Scientist: The target is a PIN domain-containing protein from Verrucomicrobiota.

Target sequence: MATYLADTNLLLRLADPASPQHPIATQALAGLLARSDEVYLTPQNFIEFWAVATRPVNANGFGWTSERTAKEVAELQERFPLLPDSPEIFTRWQELVKQLPIHGKRVHDARLVAVSQAHAMEHLITFNTSDFVAFGSVVSLIDPHSLVNAPGE

Starting minibinder sequence: DEDEESDKKYRYLKRQALRIFLMLQELGYEIGDKDEKKKKIIEELAEEVEELLKELNKAKKKDNGEDIEKIKEKIKELEEAAKKIKKN

Modelled complex:
């Protein structure tokens, strides 16, 4: 049994059946669960999901209403176990941003890595492993494509 | 202790329900609009899985073993139904 923390982009692909990454996300997660691995979310995931979901399409969001977004977030909360926020997460985040070359938006990725550390998660699963390059020495990064079985079982 | 054993039971059942939900999502993507009858069945099964997840969360709060056993049986039925669609 291995433990995975999901990056928000994975959840966005699950919520977007029109995305070519949607079947990769579903297959990868189904495969982990079939092996009795566990997949966790954290409050940061929901905050970031909401931000992207309600952002206009011309600004690379989904353009969803708040009502639709609330329904989708509630469904995610029903599906996945939650790793709670804690004071330790902030302390670990501070250590990460002081010790690694973390710039701009990557500070939010650092917070997700800090959550992973605080809860002793074995892996972080993300479509955007390139965004986490600076963290490669402190977290195991898993691309959903690496988990998908060959077609036809 | 008993709280840890109870948590393991709920986590296991939620993991199984989520796996079935993801299987149904994959089947829905593959079928798309090509088979309206199968699409409808998949949507109905997915809704049943969502209701099971809600029932699991309620059962955990109440710590109700009778509800747990009913949920276990329903998970089995839904998994068999999903596999039947996949084989067709």

Everything said here about structures and binding comes from computational prediction, not measurement.

What does p.Glu50Asp do, in the binder's second helix?

Colleague: It is expected to enhance affinity, and this mutant becomes the best design so far. Glu50 forms a salt bridge with the target's Arg79 while lying near the like-charged Glu75. Aspartate is one carbon shorter but has both the same attraction and the same repulsion, so the contacts don't explain the gain.

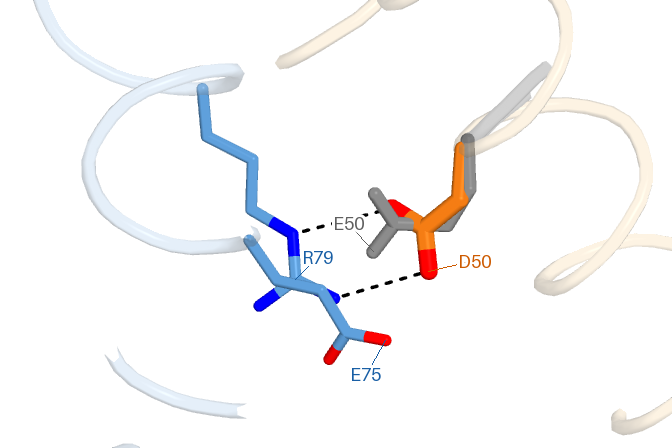
Close-up of p.Glu50Asp with the target's Glu75 and Arg79, showing the old side chain in gray, the new one in orange and target residues in blue. Throughout, dashed lines are the polar contacts of just the one model drawn; the description keeps to bonds found in a majority of the models.

Scientist: With Asp50 in place, what about p.Lys14Leu in the first helix?

Colleague: Predicted binding is essentially unchanged, so Lys14 stays. The lysine only grazes the target's Glu78, Arg79 and Phe80. Leucine rests against Arg79 and Pro81, but the binder's Arg19 loses touch with the target's Ala34. The added nonpolar contact seems to bring no net benefit.

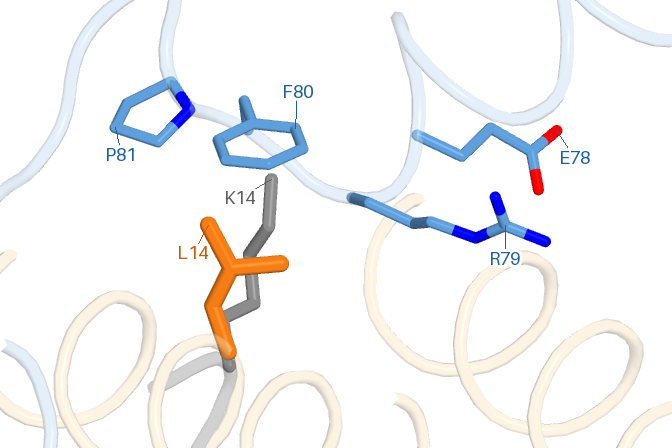
Close-up of p.Lys14Leu with the target's Glu78, Arg79, Phe80 and Pro81.

Scientist: Further along that helix, how does p.Phe21Leu fare?

Colleague: It is expected neither to help nor to hurt, and is not kept. The phenylalanine ring lies against the target's Arg79, and leucine does too. Arginine has a hydrocarbon stretch beneath its charged tip, which either side chain can plausibly cover.

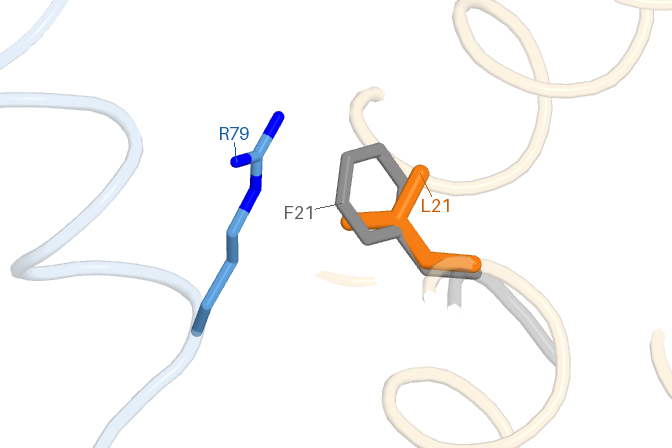
Close-up of p.Phe21Leu with the target's Arg79.

Scientist: And p.Leu53Gln, in the second helix?

Colleague: Expected affinity stays about level, so the design keeps Leu53. Leucine leans on the target's Arg79, whereas glutamine leans on the neighboring Glu78. Both partners are charged, which may be why a polar side chain is tolerated here.

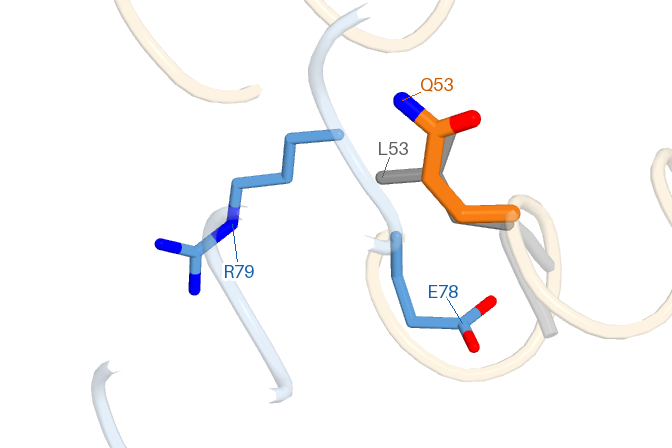
Close-up of p.Leu53Gln with the target's Glu78 and Arg79.

Scientist: What happens if the ring at position 21 gains a hydroxyl, with p.Phe21Tyr?

Colleague: There is no real change in predicted binding, and Phe21 remains. Tyrosine preserves the contact with the target's Arg79 and adds a hydrogen bond to it. Such a bond may do little more than replace one with water.

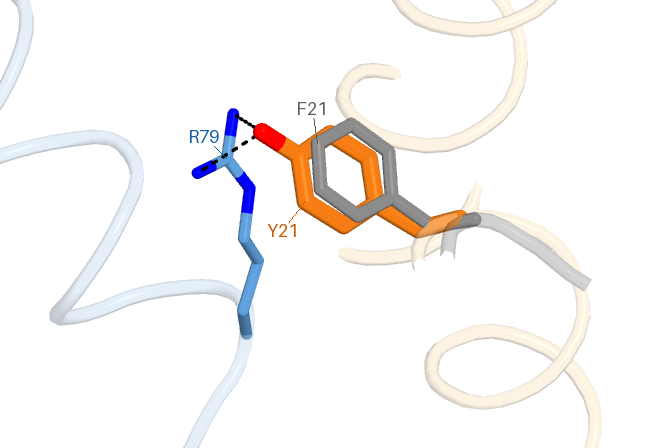
Close-up of p.Phe21Tyr with the target's Arg79.

Scientist: What about its neighbor in the first helix, with p.Leu22Ala?

Colleague: That substitution is predicted to weaken binding greatly, and it is dropped. Leu22 nestles among the target's Leu14, Thr26, Leu29 and Ala30, a largely nonpolar helical surface. The alanine mutant cannot be placed reliably on the target, so its contacts are unknown. A lone methyl group probably leaves too much of that patch unfilled.

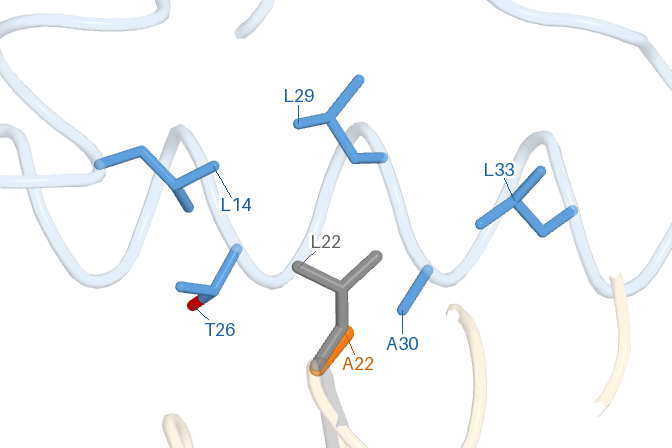
Close-up of p.Leu22Ala, overlaid on the earlier design's pose, with the target's Leu14, Thr26, Leu29, Ala30 and Leu33.

Scientist: How does p.Arg15Ile do, also in the first helix?

Colleague: Predicted binding is far weaker, so Arg15 stays. The arginine lies against the target's Leu33 and makes a salt bridge with Glu38, on a strand. With isoleucine, the predictions settle on no trustworthy arrangement of the complex. Isoleucine is nonpolar enough to suit Leu33, but it has neither the reach nor the charge for Glu38, which may account for the loss.

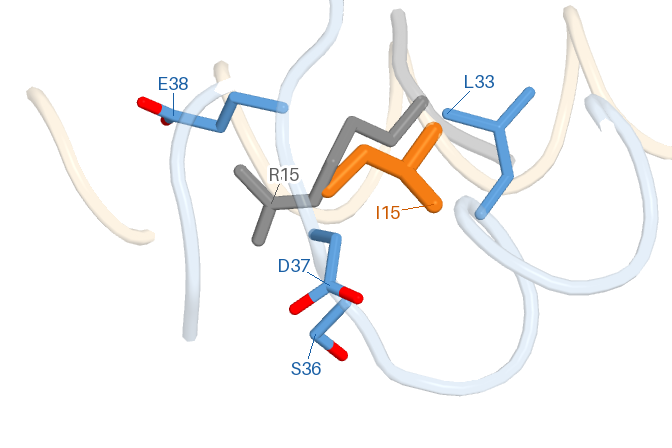
Close-up of p.Arg15Ile with the target's Leu33, Ser36, Asp37 and Glu38.

Scientist: One helical turn earlier, what does p.Arg11Lys do?

Colleague: It is expected to leave affinity much as it is, and is not carried forward. Arg11 also pairs with the target's Glu38. Lysine maintains that salt bridge and adds a hydrogen bond to the target's Tyr40, so either positive side chain seems to serve.

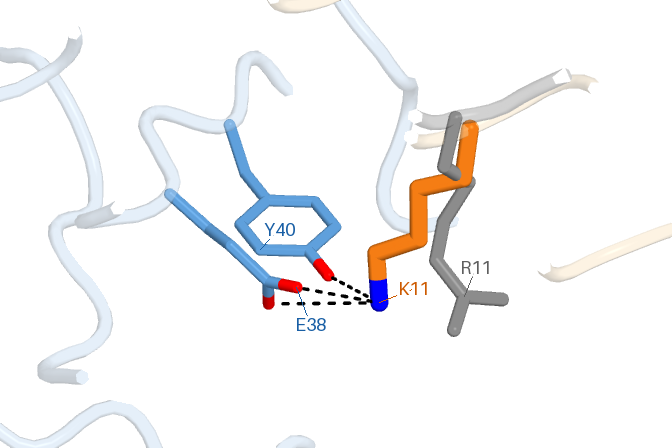
Close-up of p.Arg11Lys with the target's Glu38 and Tyr40.

Scientist: And p.Leu18Phe, in the middle of that helix?

Colleague: This one is expected to reduce affinity, so the design retains Leu18. The leucine fits between the target's Leu33, Arg79 and Phe80. The mutant's position on the target is uncertain, so I can only infer that a rigid, bulkier ring is too much for that space.

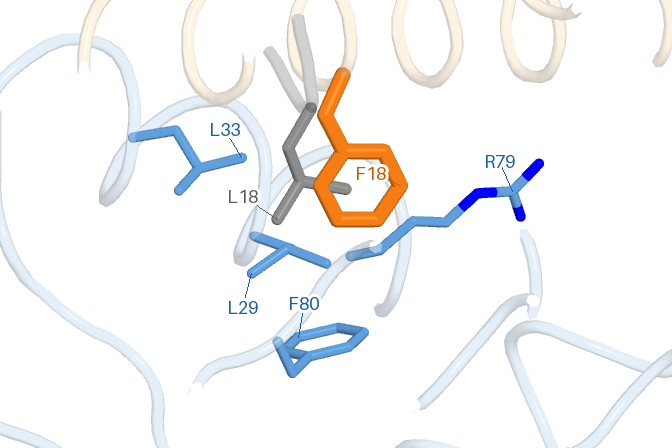
Close-up of p.Leu18Phe with the target's Leu29, Leu33, Arg79 and Phe80.

Scientist: Returning to position 14, what about p.Lys14Arg?

Colleague: Predicted binding is much stronger, making this mutant, with Asp50 and Arg14, the best design so far. Where lysine only brushes the target's Glu78, Arg79 and Phe80, arginine forms a salt bridge with Glu38 and rests on Pro81. The binder's Asn57 also gains a hydrogen bond to the backbone of the target's Glu78.

Leucine reaches Pro81 without benefit, and lysine carries the same charge without making the bridge. That suggests arginine's longer reach and broad charged end are what count.

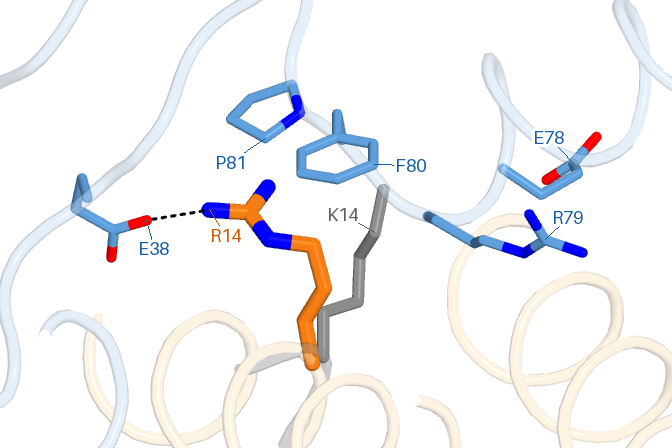
Close-up of p.Lys14Arg with the target's Glu38, Glu78, Arg79, Phe80 and Pro81.

Scientist: On that background, how does p.Gln25Met fare in the first helix?

Colleague: It makes little difference to expected affinity, and Gln25 stays. Glutamine sits just within reach of the target's His22 and Thr26, while methionine settles against the target's Leu14 and Thr26. The contacts don't show why this closer, more nonpolar fit earns nothing.

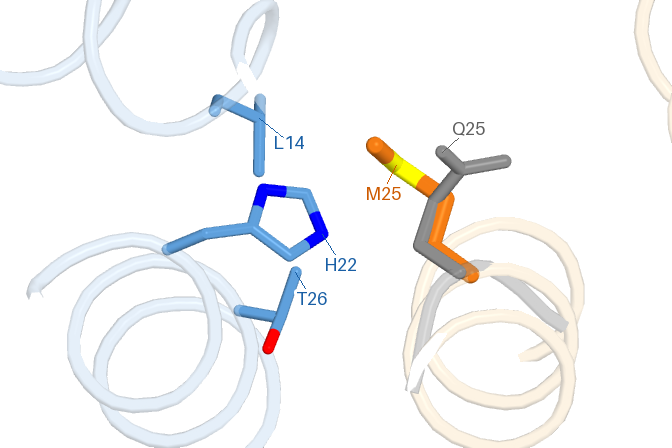
Close-up of p.Gln25Met with the target's Leu14, His22 and Thr26.

Scientist: What about the next residue, with p.Glu26Asp?

Colleague: Predicted binding is about the same, so it is set aside. Glu26 hydrogen bonds to the target's Gln27. Aspartate keeps that bond and also sits snugly against Gln27, while the binder's Arg19 loses contact with the target's Leu33. Either acid apparently reaches the glutamine well enough.

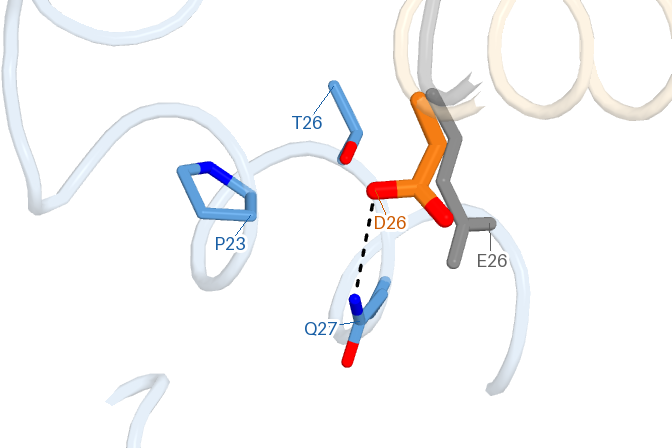
Close-up of p.Glu26Asp with the target's Pro23, Thr26 and Gln27.

Scientist: What does p.Phe21Ser do?

Colleague: It is expected to hurt badly, and is discarded. Serine swaps the ring's contact with the target's Arg79 for a hydrogen bond. New hydrogen bonds also appear from the binder's Gln25 to the target's Arg79 and Leu14 backbone, and from the binder's Glu26 to the target's His22.

However, the binder's Arg14 loses its salt bridge with the target's Glu38, and its Arg19 comes away from the target's Leu33 and Ala34. The helix may sit differently without a bulky residue at 21, and the extra hydrogen bonds do not compensate.

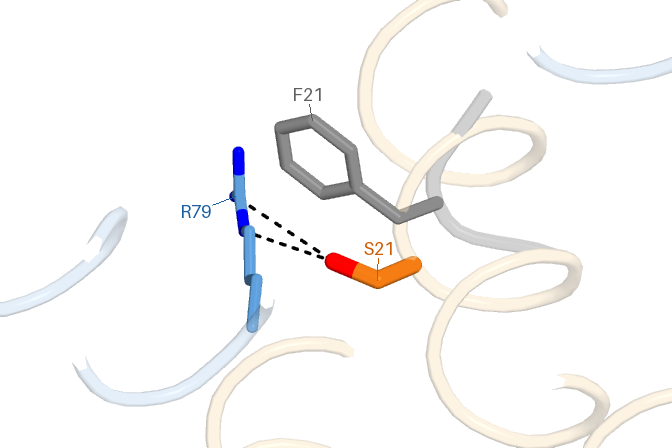
Close-up of p.Phe21Ser with the target's Arg79.

Scientist: And p.Leu18Val?

Colleague: No appreciable shift in affinity is predicted, so Leu18 remains. Valine touches the same target residues, Leu33, Arg79 and Phe80, although the binder's Leu53 loses contact with the target's Glu78. Taken with the phenylalanine mutant, this suggests the site accepts a smaller aliphatic side chain more readily than a larger aromatic one.

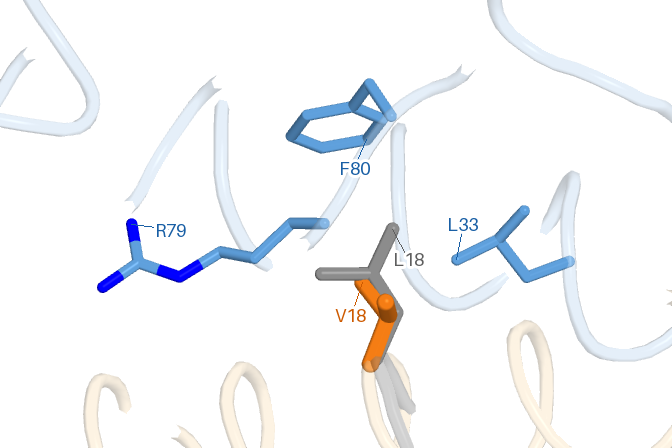
Close-up of p.Leu18Val with the target's Leu33, Arg79 and Phe80.

Scientist: How about p.Phe21Met?

Colleague: It is predicted to weaken binding sharply, so Phe21 stays. Methionine still lies against the target's Arg79, and the binder's Glu26 gains hydrogen bonds to the target's His22 and Thr26. But the bridge from the binder's Arg14 to the target's Glu38 disappears again, and the binder's Leu22 and Tyr29 lose the target's Thr26 and Pro23, respectively.

Touching Arg79 is evidently not enough. A ring or branched side chain may seat the helix better than flexible methionine or tiny serine. Still, leucine and tyrosine were tried before Arg14 arrived, so whether they would preserve its bridge is unknown.

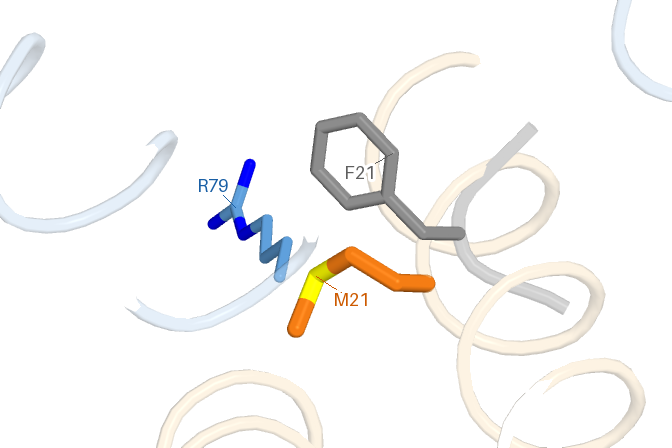
Close-up of p.Phe21Met with the target's Arg79.

Scientist: What happens with p.Leu22Gln?

Colleague: A large drop in affinity is expected, and the substitution is rejected. Leucine covers the target's Thr26, Leu29 and Ala30, while the glutamine mutant has no dependable modelled position on the target. Glutamine is close to leucine in size but polar, and alanine is nonpolar but small, so this patch probably needs both bulk and hydrophobicity.

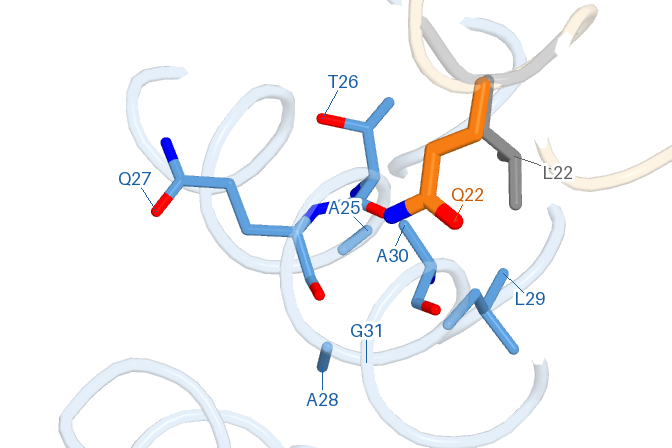
Close-up of p.Leu22Gln, overlaid on the earlier design's pose, with target residues Ala25 through Gly31, including Thr26, Leu29 and Ala30.

Scientist: And p.Asp63Asn, in a loop of the binder?

Colleague: Predicted binding hardly moves, and Asp63 is retained. Neither side chain makes a lasting contact with the target, which is probably why removing the charge matters so little.

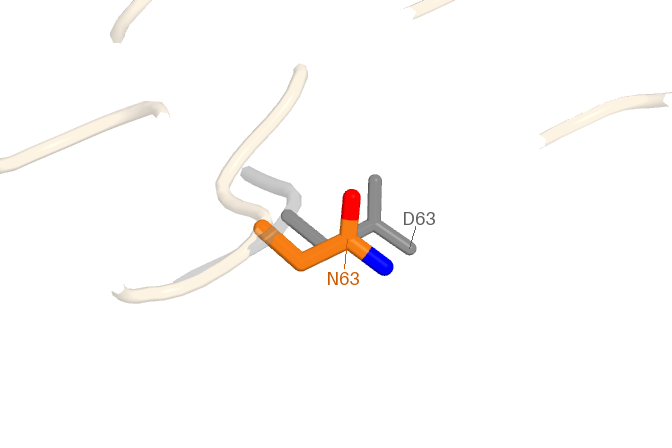
Close-up of p.Asp63Asn, with no target residue near enough to be drawn.

Scientist: Which design comes out best overall?

Colleague: The one carrying p.Glu50Asp and p.Lys14Arg. Its predicted binding is far stronger than the starting design's, and its interface is modelled with confidence.

Final sequence: DEDEESDKKYRYLRRQALRIFLMLQELGYEIGDKDEKKKKIIEELAEEVDELLKELNKAKKKDNGEDIEKIKEKIKELEEAAKKIKKN

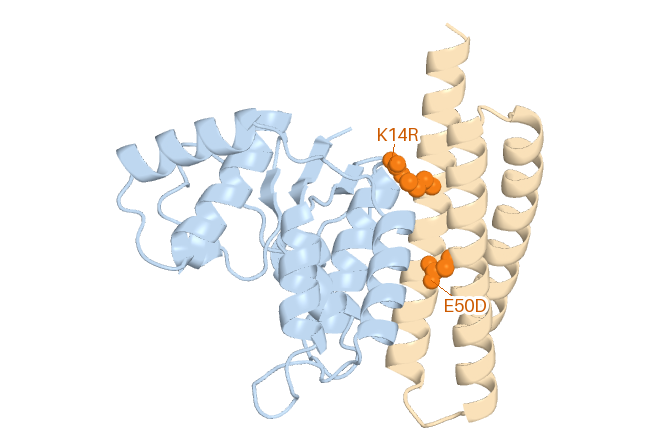
The whole final complex, with the target in pale blue, the binder in pale orange and the substituted side chains, Arg14 and Asp50, as orange spheres.

Scientist: So what does this target want from a binder?

Colleague: The predictions favor a helix with arginines beside a nonpolar core. Binder positions 14 and 15 do best with arginine, both pairing with the target's Glu38. Position 22 favors leucine against the target's Thr26, Leu29 and Ala30. Position 18 takes leucine or valine between the target's Leu33, Arg79 and Phe80. At 21, phenylalanine over the target's Arg79 is the best-supported choice, with leucine and tyrosine tolerated in the Lys14 background.

On the second helix, aspartate is favored over glutamate at 50, opposite the target's Arg79, while Leu53, Lys54 and Asn57 meet the target's Glu78. The first helix's Arg19 and Tyr29 also contact the target, but like Lys54 and Asn57 they were never varied. Positions 11, 25, 26, 53 and 63 each tolerate the one substitution tried.

The predictions argue against a small or polar residue at 22, phenylalanine at 18, isoleucine in place of Arg15, and serine or methionine at 21. They also give little reward for extra hydrogen bonds alone, and none when those come at the cost of Arg14's salt bridge and nonpolar contacts along the helix.